# Designing a minibinder for an AU-1/RNase E/G domain protein

The surface covered by this binder is a group of helices and neighboring loops, where hydrophobic side chains lie among charged ones. It belongs to the target, a bacterial RNA-binding protein AU-1/Ribonuclease E/G domain-containing protein. The structures and binding outcomes described here are all computed, not measured.

Target sequence: MLEADSPHRLAWREWTTEATITRRKGCLDQEGIMDLVEYIKLPKVDTGMGFYFVEKTHALTAVDVNTGADTSMSAALKANIAMAKSLPRQLRLRGIGGQVIIDPAPMPKKDRRLLESVLKGAFRQDPVQTQILGWTALGLIELQRARTRAPLNL

The starting binder has 92 residues and four helices: SLKSLTQSAYILANLIIELAKAFMPGIKEESSDELISKEDLKEIFSSEEKIRGMIRGMSQEMIKALQTDDIEKVKDLYQISIKVAKYIEENN

Backbone model:
């Protein structure tokens, strides 16, 4: 029988085989828990349709969307839509509130309404209140987000 | 030591649980024998090297899942982590 819907069943068995354990001893300098804590602080989110960076500053959080290798307008729209669907989860993960400024991948102005609609839909489902203030003169999107407690208490 | 690694696995499992809850609020506290069985956990927790392998694997897969916004993998890791934590609690 096919077990195609249970990849983690296969993956964890591979983690604990004798061959995998032996091979990993020579490659790893650091262990699990600290690696996880450090990696969730890294800014890059790879959505498969592009990637974006989430970078908190003293004044605001910047979100910068990139298509990757394909710089076409259709790739830009896909990257921006993927970011919009993903962003509430990443803001929750990182404990981000206050002002958030999104710099979308360059796309035609006609696509702005679609991007806004997807963004509104994504944040409607988010238990943390986020107000979408709209587009700035420079083509950025401004959000105002409620401040919450960080999800990690490490 | 076996005891020290078991405690590290417990800490990691609970960390993954908390991250998954932040990622997907309202996620149900469920586990699945299809992802990992109690017999599998018994084998793992009898060997320091297998505990280390599980810790590294769970951590690396969670890092990848969070950074690629992979909802289904976070959900699977959540379920595995619940079962790992429960196994450790029941066998202390």
């Amino acid at each position: 029988m096919l077990e195609a819907d249970s990849p983690h069943r296969l993956a964890w068995r591979e983690w604990t085989t004798e061959a995998t354990i032996t091979r990993r001893k020579g490659c790893l300098d650091q262990e699990g828990i600290m690696d996880l804590v450090e990696y969730i602080k890294l800014p890059k989110v790879d959505t498969g349709m592009g990637f974006y960076f989430v970078e908190k500053t003293h004044a605001l959080t910047a979100v910068d969307v990139n298509t990757g290798a394909d710089t076409s307008m259709s790739a830009a729209l896909k990257a921006n839509i993927a970011m919009a669907k993903s962003l509430p989860r990443q803001l929750r993960l990182r404990g981000i509130g206050g002002q958030v400024i999104i710099d979308p991948a360059p796309m035609p102005k006609k696509d702005r309404r679609l991007l806004e609609s997807v963004l509104k839909g994504a944040f409607r489902q988010d238990p943390v209140q986020t107000q979408i203030l709209g587009w700035t003169a420079l083509g950025l999107i401004e959000l105002q987000r409620a401040r919450t407690r960080a999800p990690l208490n490490l | 030591s076996l005891k020290s690694l078991t405690q590290s696995a417990y800490i990691l499992a609970n960390l993954i649980i908390e991250l998954a809850k932040a990622f997907m609020p309202g996620i149900k506290e469920e586990s699945s024998d299809e992802l990992i069985s109690k017999e599998d956990l018994k084998e793992i927790f009898s060997s320091e090297e297998k505990i280390r392998g599980m810790i590294r694997g769970m951590s690396q897969e969670m890092i990848k899942a969070l950074q690629t916004d992979d909802i289904e993998k976070v959900k699977d890791l959540y379920q595995i982590s619940i079962k790992v934590a429960k196994y450790i609690e029941e066998n202390n």

Each variant changes the running best, initially this starting binder, and is compared with it.

## L5F/S31N/E61S

Problem: Suppose L5F/S31N/E61S were present. Would predicted binding be poorer?

Solution: No, better, and these changes carry forward. In helix 1, F5 rests against target D29, where leucine made no steady contact. In helix 3, the shorter S61 loosens the packing on target W15, while loop position 31 stays off the target. The new phenylalanine contact may help, but no change is tested alone.

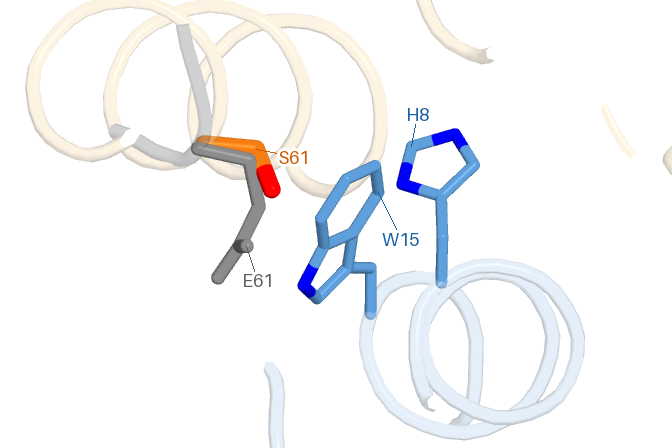
E61S near target H8 and W15, with the old side chain gray, the new one orange and target residues blue. In every panel, a dashed line is a polar contact in that particular model; some don't hold up in repeat predictions, and the text doesn't count them.

## E18Y

Problem: Relative to the running best, would E18Y be expected to raise or lower binding?

Solution: Raise it, most likely, so Y18 is kept. The glutamate in helix 1 only grazes target L152. Tyrosine lies against target P151 and hydrogen-bonds to its backbone. A ring plausibly suits this nonpolar loop better than a charge does.

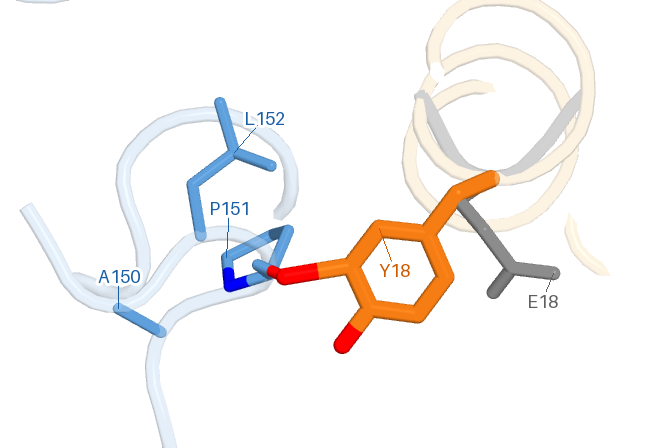
E18Y beside target A150, P151 and L152.

## F23Q/S59Y/K73Y

Problem: Is predicted binding preserved in the F23Q/S59Y/K73Y variant?

Solution: No, it falls sharply, and the binder cannot be placed reliably. Beforehand, F23 in helix 1 packs against target R89 and L93, S59 in helix 3 hydrogen-bonds to the backbone of target G32, and K73 in helix 4 has no lasting contact. Tyrosine may be too large beside G32, though the changes cannot be separated.

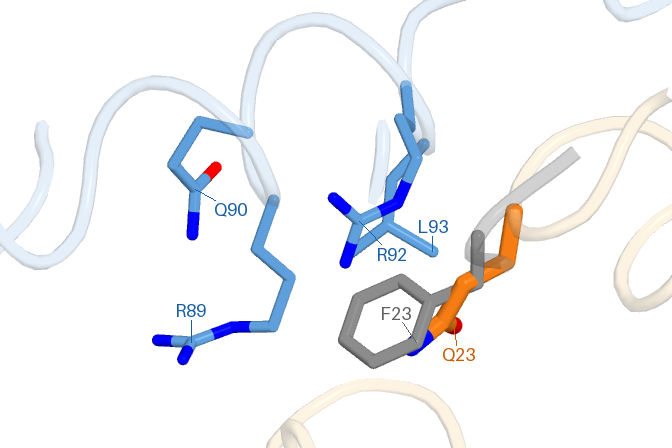
F23Q with target R89, Q90, R92 and L93.

## P25L/D40E/D76E

Problem: Suppose the binder carried P25L/D40E/D76E. Would it be a poorer binder in the model?

Solution: Yes, a poorer one. Loop residue L25 keeps proline's contacts with target R92 and P127. E40 in helix 2 adds a salt bridge to target R13, and E76 in helix 4 reaches target H8 and R9. However, binder L66 and Q67 let go of target Y39. That loss, or a more flexible loop, may outweigh the gains.

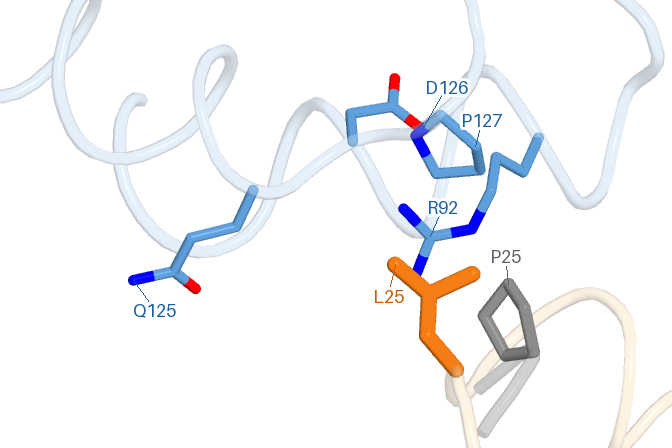
P25L with target R92, Q125, D126 and P127.

## L35M/I63M/T68N

Problem: Would L35M/I63M/T68N be expected to raise or lower binding?

Solution: Lower it, and by a lot. M63 in helix 3 meets target D35, L36 and Y39 as isoleucine does, and positions 35 and 68 remain marginal. Binder S4 and Q60 lose hydrogen bonds to target D29 and D35, but the contacts hardly explain so large a drop.

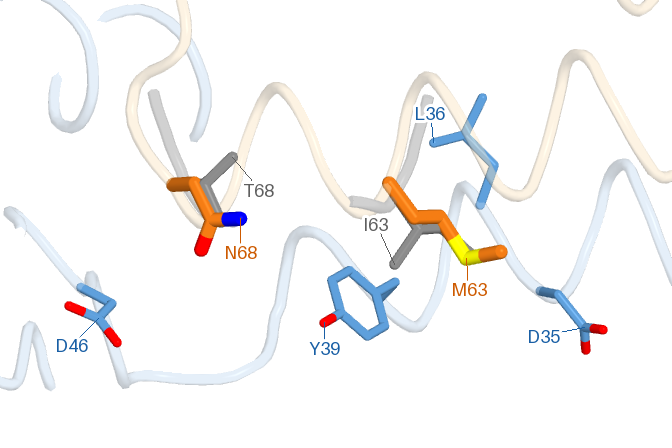
I63M and T68N with target D35, L36, Y39 and D46.

## F23H

Problem: Does F23H preserve predicted binding?

Solution: Yes, essentially, and the running best stands. Histidine still leans on target R89 but loses the contact with L93 and the backbone hydrogen bond to R92. Binder Y18 and A22 pick up contacts with target R92, perhaps compensating.

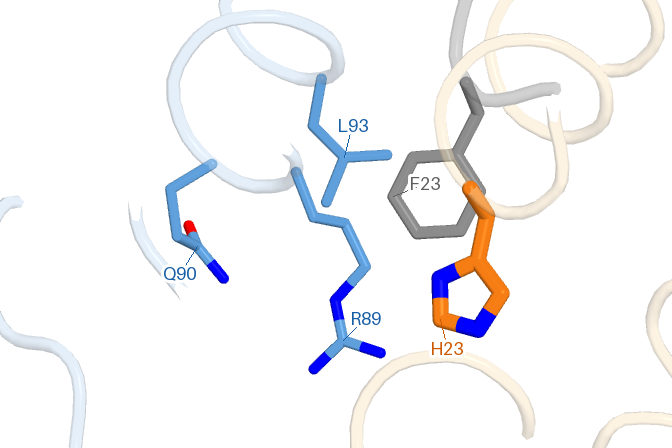
F23H with target R89, Q90 and L93.

## M58W/S59D/D69G

Problem: Suppose M58W/S59D/D69G were present. Would modelled binding be poorer?

Solution: Yes, far poorer, with no dependable docking arrangement. The changes replace M58, which packs on target W15, S59 beside target G32, and loop residue D69, which pairs with target R89. Aspartate at 59 could be repelled by target E31 and D35, but either other change could be responsible.

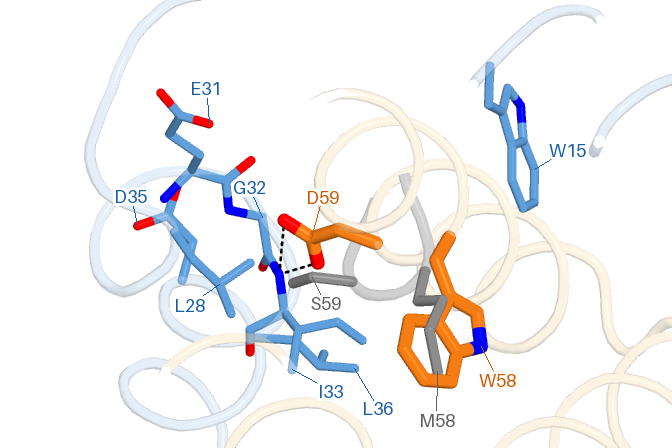
S59D and M58W with target W15, L28, E31, G32, I33, D35 and L36.

## L19F/E34F/I36Y

Problem: Relative to the running best, should L19F/E34F/I36Y raise or lower predicted binding?

Solution: Lower it, most likely. F19 in helix 1 retains target L36, L93 and L152 and adds I40. In the binder's loop, F34 gives up a salt bridge to target R9, and Y36 loses the packing on target W12. The start of helix 1 also leaves target D29. These losses may matter more than the extra hydrophobic contact.

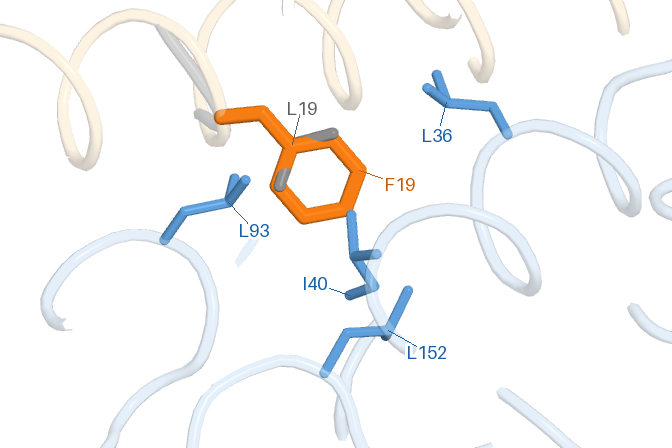
L19F with target L36, I40, L93 and L152, the old binder overlaid on the new pose.

## L19P

Problem: Is computed binding preserved with L19P?

Solution: No, it is reduced. Proline keeps target L152 but loses L36 and L93, the binder shifts, and contacts with target D29 disappear. Proline is short and lacks the backbone NH a helix needs, so it probably underfills this patch and distorts helix 1.

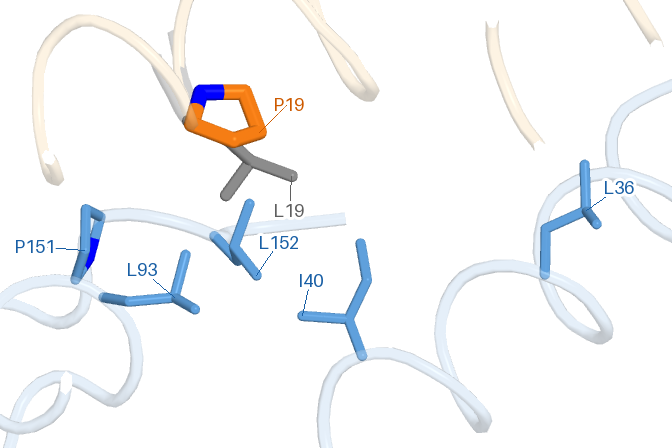
L19P with target L36, I40, L93, P151 and L152.

## F5K/R56Y/M58K

Problem: Suppose the binder had F5K/R56Y/M58K. Would predicted binding suffer?

Solution: No, it is about as good as before, and the running best stays. The binder shifts, and K5 trades packing on target D29 for a salt bridge to E31. In helix 3, Y56 drops arginine's bridge to E31 but also its like-charge approach to target R24, while K58 leaves target W15. Gains and losses may cancel.

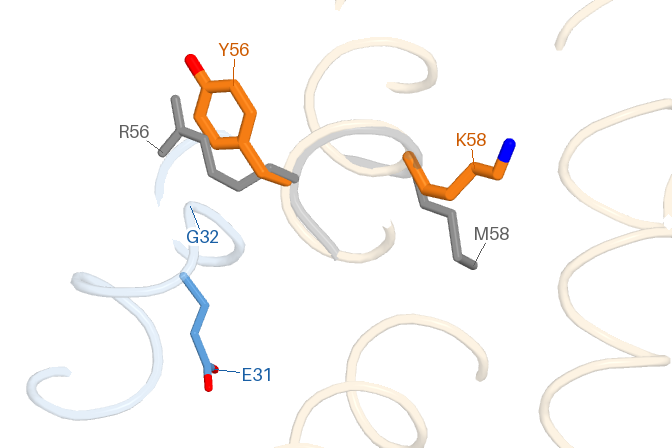
R56Y and M58K with target E31 and G32, the old binder overlaid on the new pose.

## Y18L

Problem: Would Y18L be expected to raise or lower binding?

Solution: Neither; binding is likely unchanged, and Y18 remains. Leucine packs against target P151 without tyrosine's hydrogen bond. This suggests that tyrosine's advantage over glutamate comes mainly from nonpolar packing.

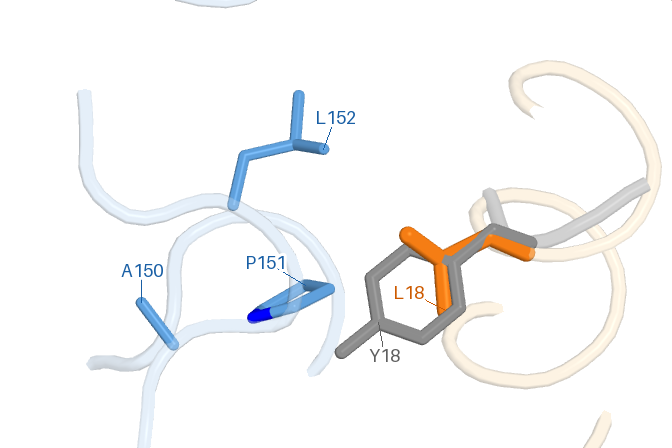
Y18L beside target A150, P151 and L152.

## I11L/G53M/G57L

Problem: Is predicted binding preserved in the I11L/G53M/G57L variant?

Solution: No, it declines. L11 in helix 1 only brushes target I33, which isoleucine packs against. In helix 3, M53 loses glycine's backbone hydrogen bond to target R24, and L57 finds no steady partner. The glycines may permit a close approach that larger residues prevent.

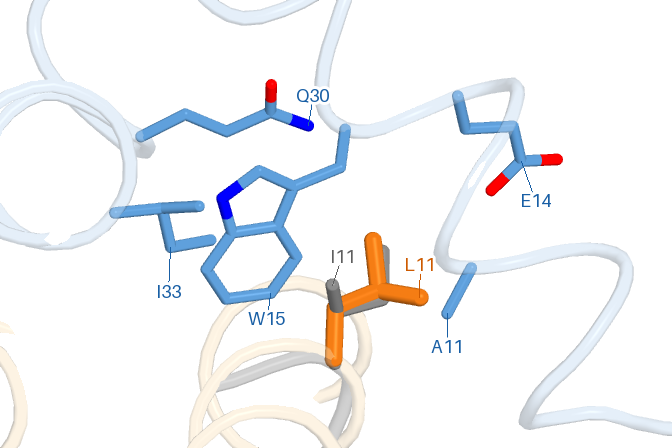
I11L with target A11, E14, W15, Q30 and I33, the old binder overlaid on the new pose.

## L35I/I55V/L66N

Problem: Suppose L35I/I55V/L66N were present. Would the model show a poorer binder?

Solution: No, a comparable one, which is not carried forward. In helix 3, N66 leaves target Y39 but hydrogen-bonds to Q90 and the I40 backbone, while V55 stays peripheral. Loop residue I35 forms a backbone hydrogen bond with target W12. These bonds may offset lost contacts, including helix 1's with target D29.

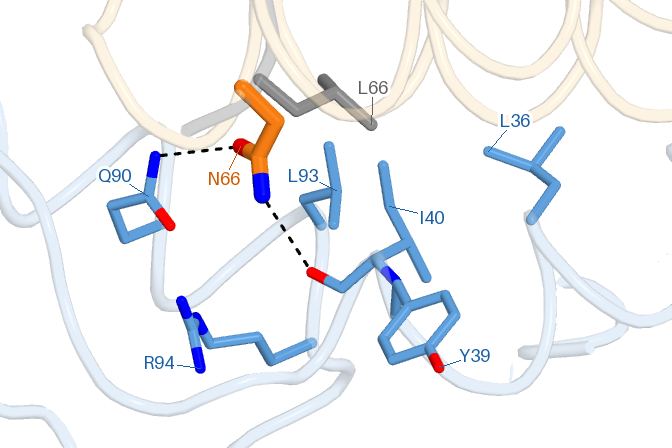
L66N with target L36, Y39, I40, Q90, L93 and R94.

## M24A

Problem: Relative to the running best, would M24A be expected to raise or lower binding?

Solution: Lower it, substantially. Both residues at this loop position only skim target R92, and binder L19 loses target L152. The contacts leave the size of the drop unexplained; methionine may support the binder's own fold.

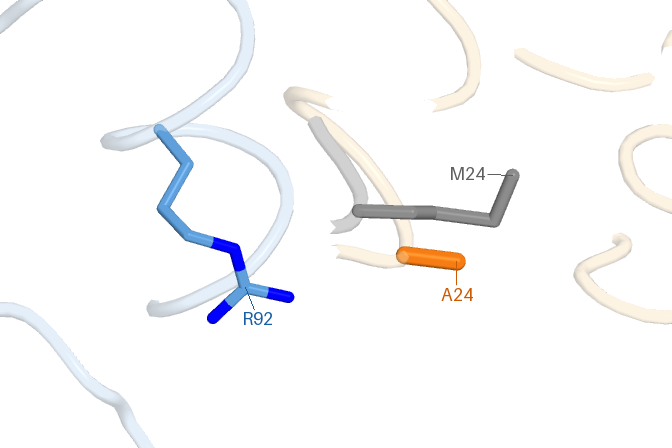
M24A near target R92.

## I71H

Problem: Is predicted binding preserved with I71H?

Solution: Preserved and improved, so H71 is kept. Histidine in helix 4 makes less contact with target R89 than isoleucine does. Binder Y18 moves its hydrogen bond to the target R92 backbone, and A22 settles against target R92 and L93. A similar rearrangement brings no gain with F23H, so the cause remains uncertain.

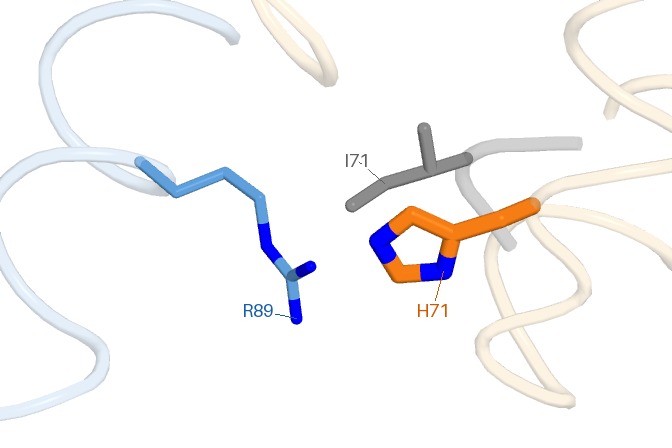
I71H near target R89.

## The final design

The best design combines L5F/E18Y/S31N/E61S/I71H. It is predicted to bind far better than the start, with a confidently modelled interface.

Final sequence: SLKSFTQSAYILANLIIYLAKAFMPGIKEENSDELISKEDLKEIFSSEEKIRGMIRGMSQSMIKALQTDDHEKVKDLYQISIKVAKYIEENN

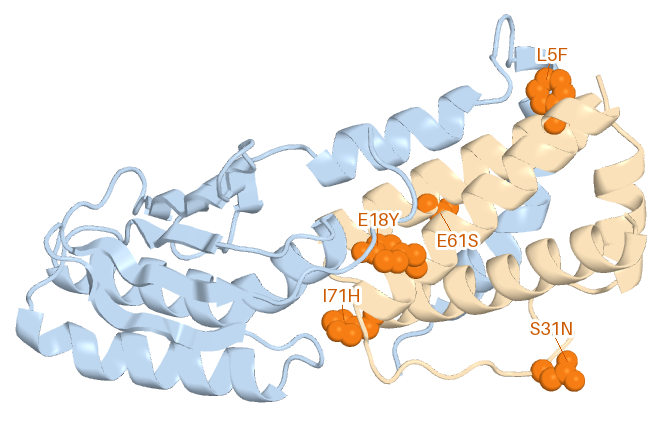
The final complex, with the target pale blue, the binder pale orange and side chains that differ from the start as orange spheres.

## What this target wants

The predictions favor a hydrophobic center: binder I11 and L12 on target I33, and L15, L19, M62 and I63 around target L36. Binder I36 and I44 cover target W12, while D40 and D69 supply negative charges for target R13 and R89. Most of this rests on modelled contacts rather than isolated changes.

Single changes favor tyrosine or leucine at binder position 18 against target P151, phenylalanine or histidine at 23, and histidine over isoleucine at 71. They argue against proline at 19 and alanine at 24.

More tentatively, since the evidence comes from combined changes, the predictions favor keeping the binder's small S59 against target G32 and its glycines at 53 and 57, and avoiding aromatics at loop positions 34 and 36.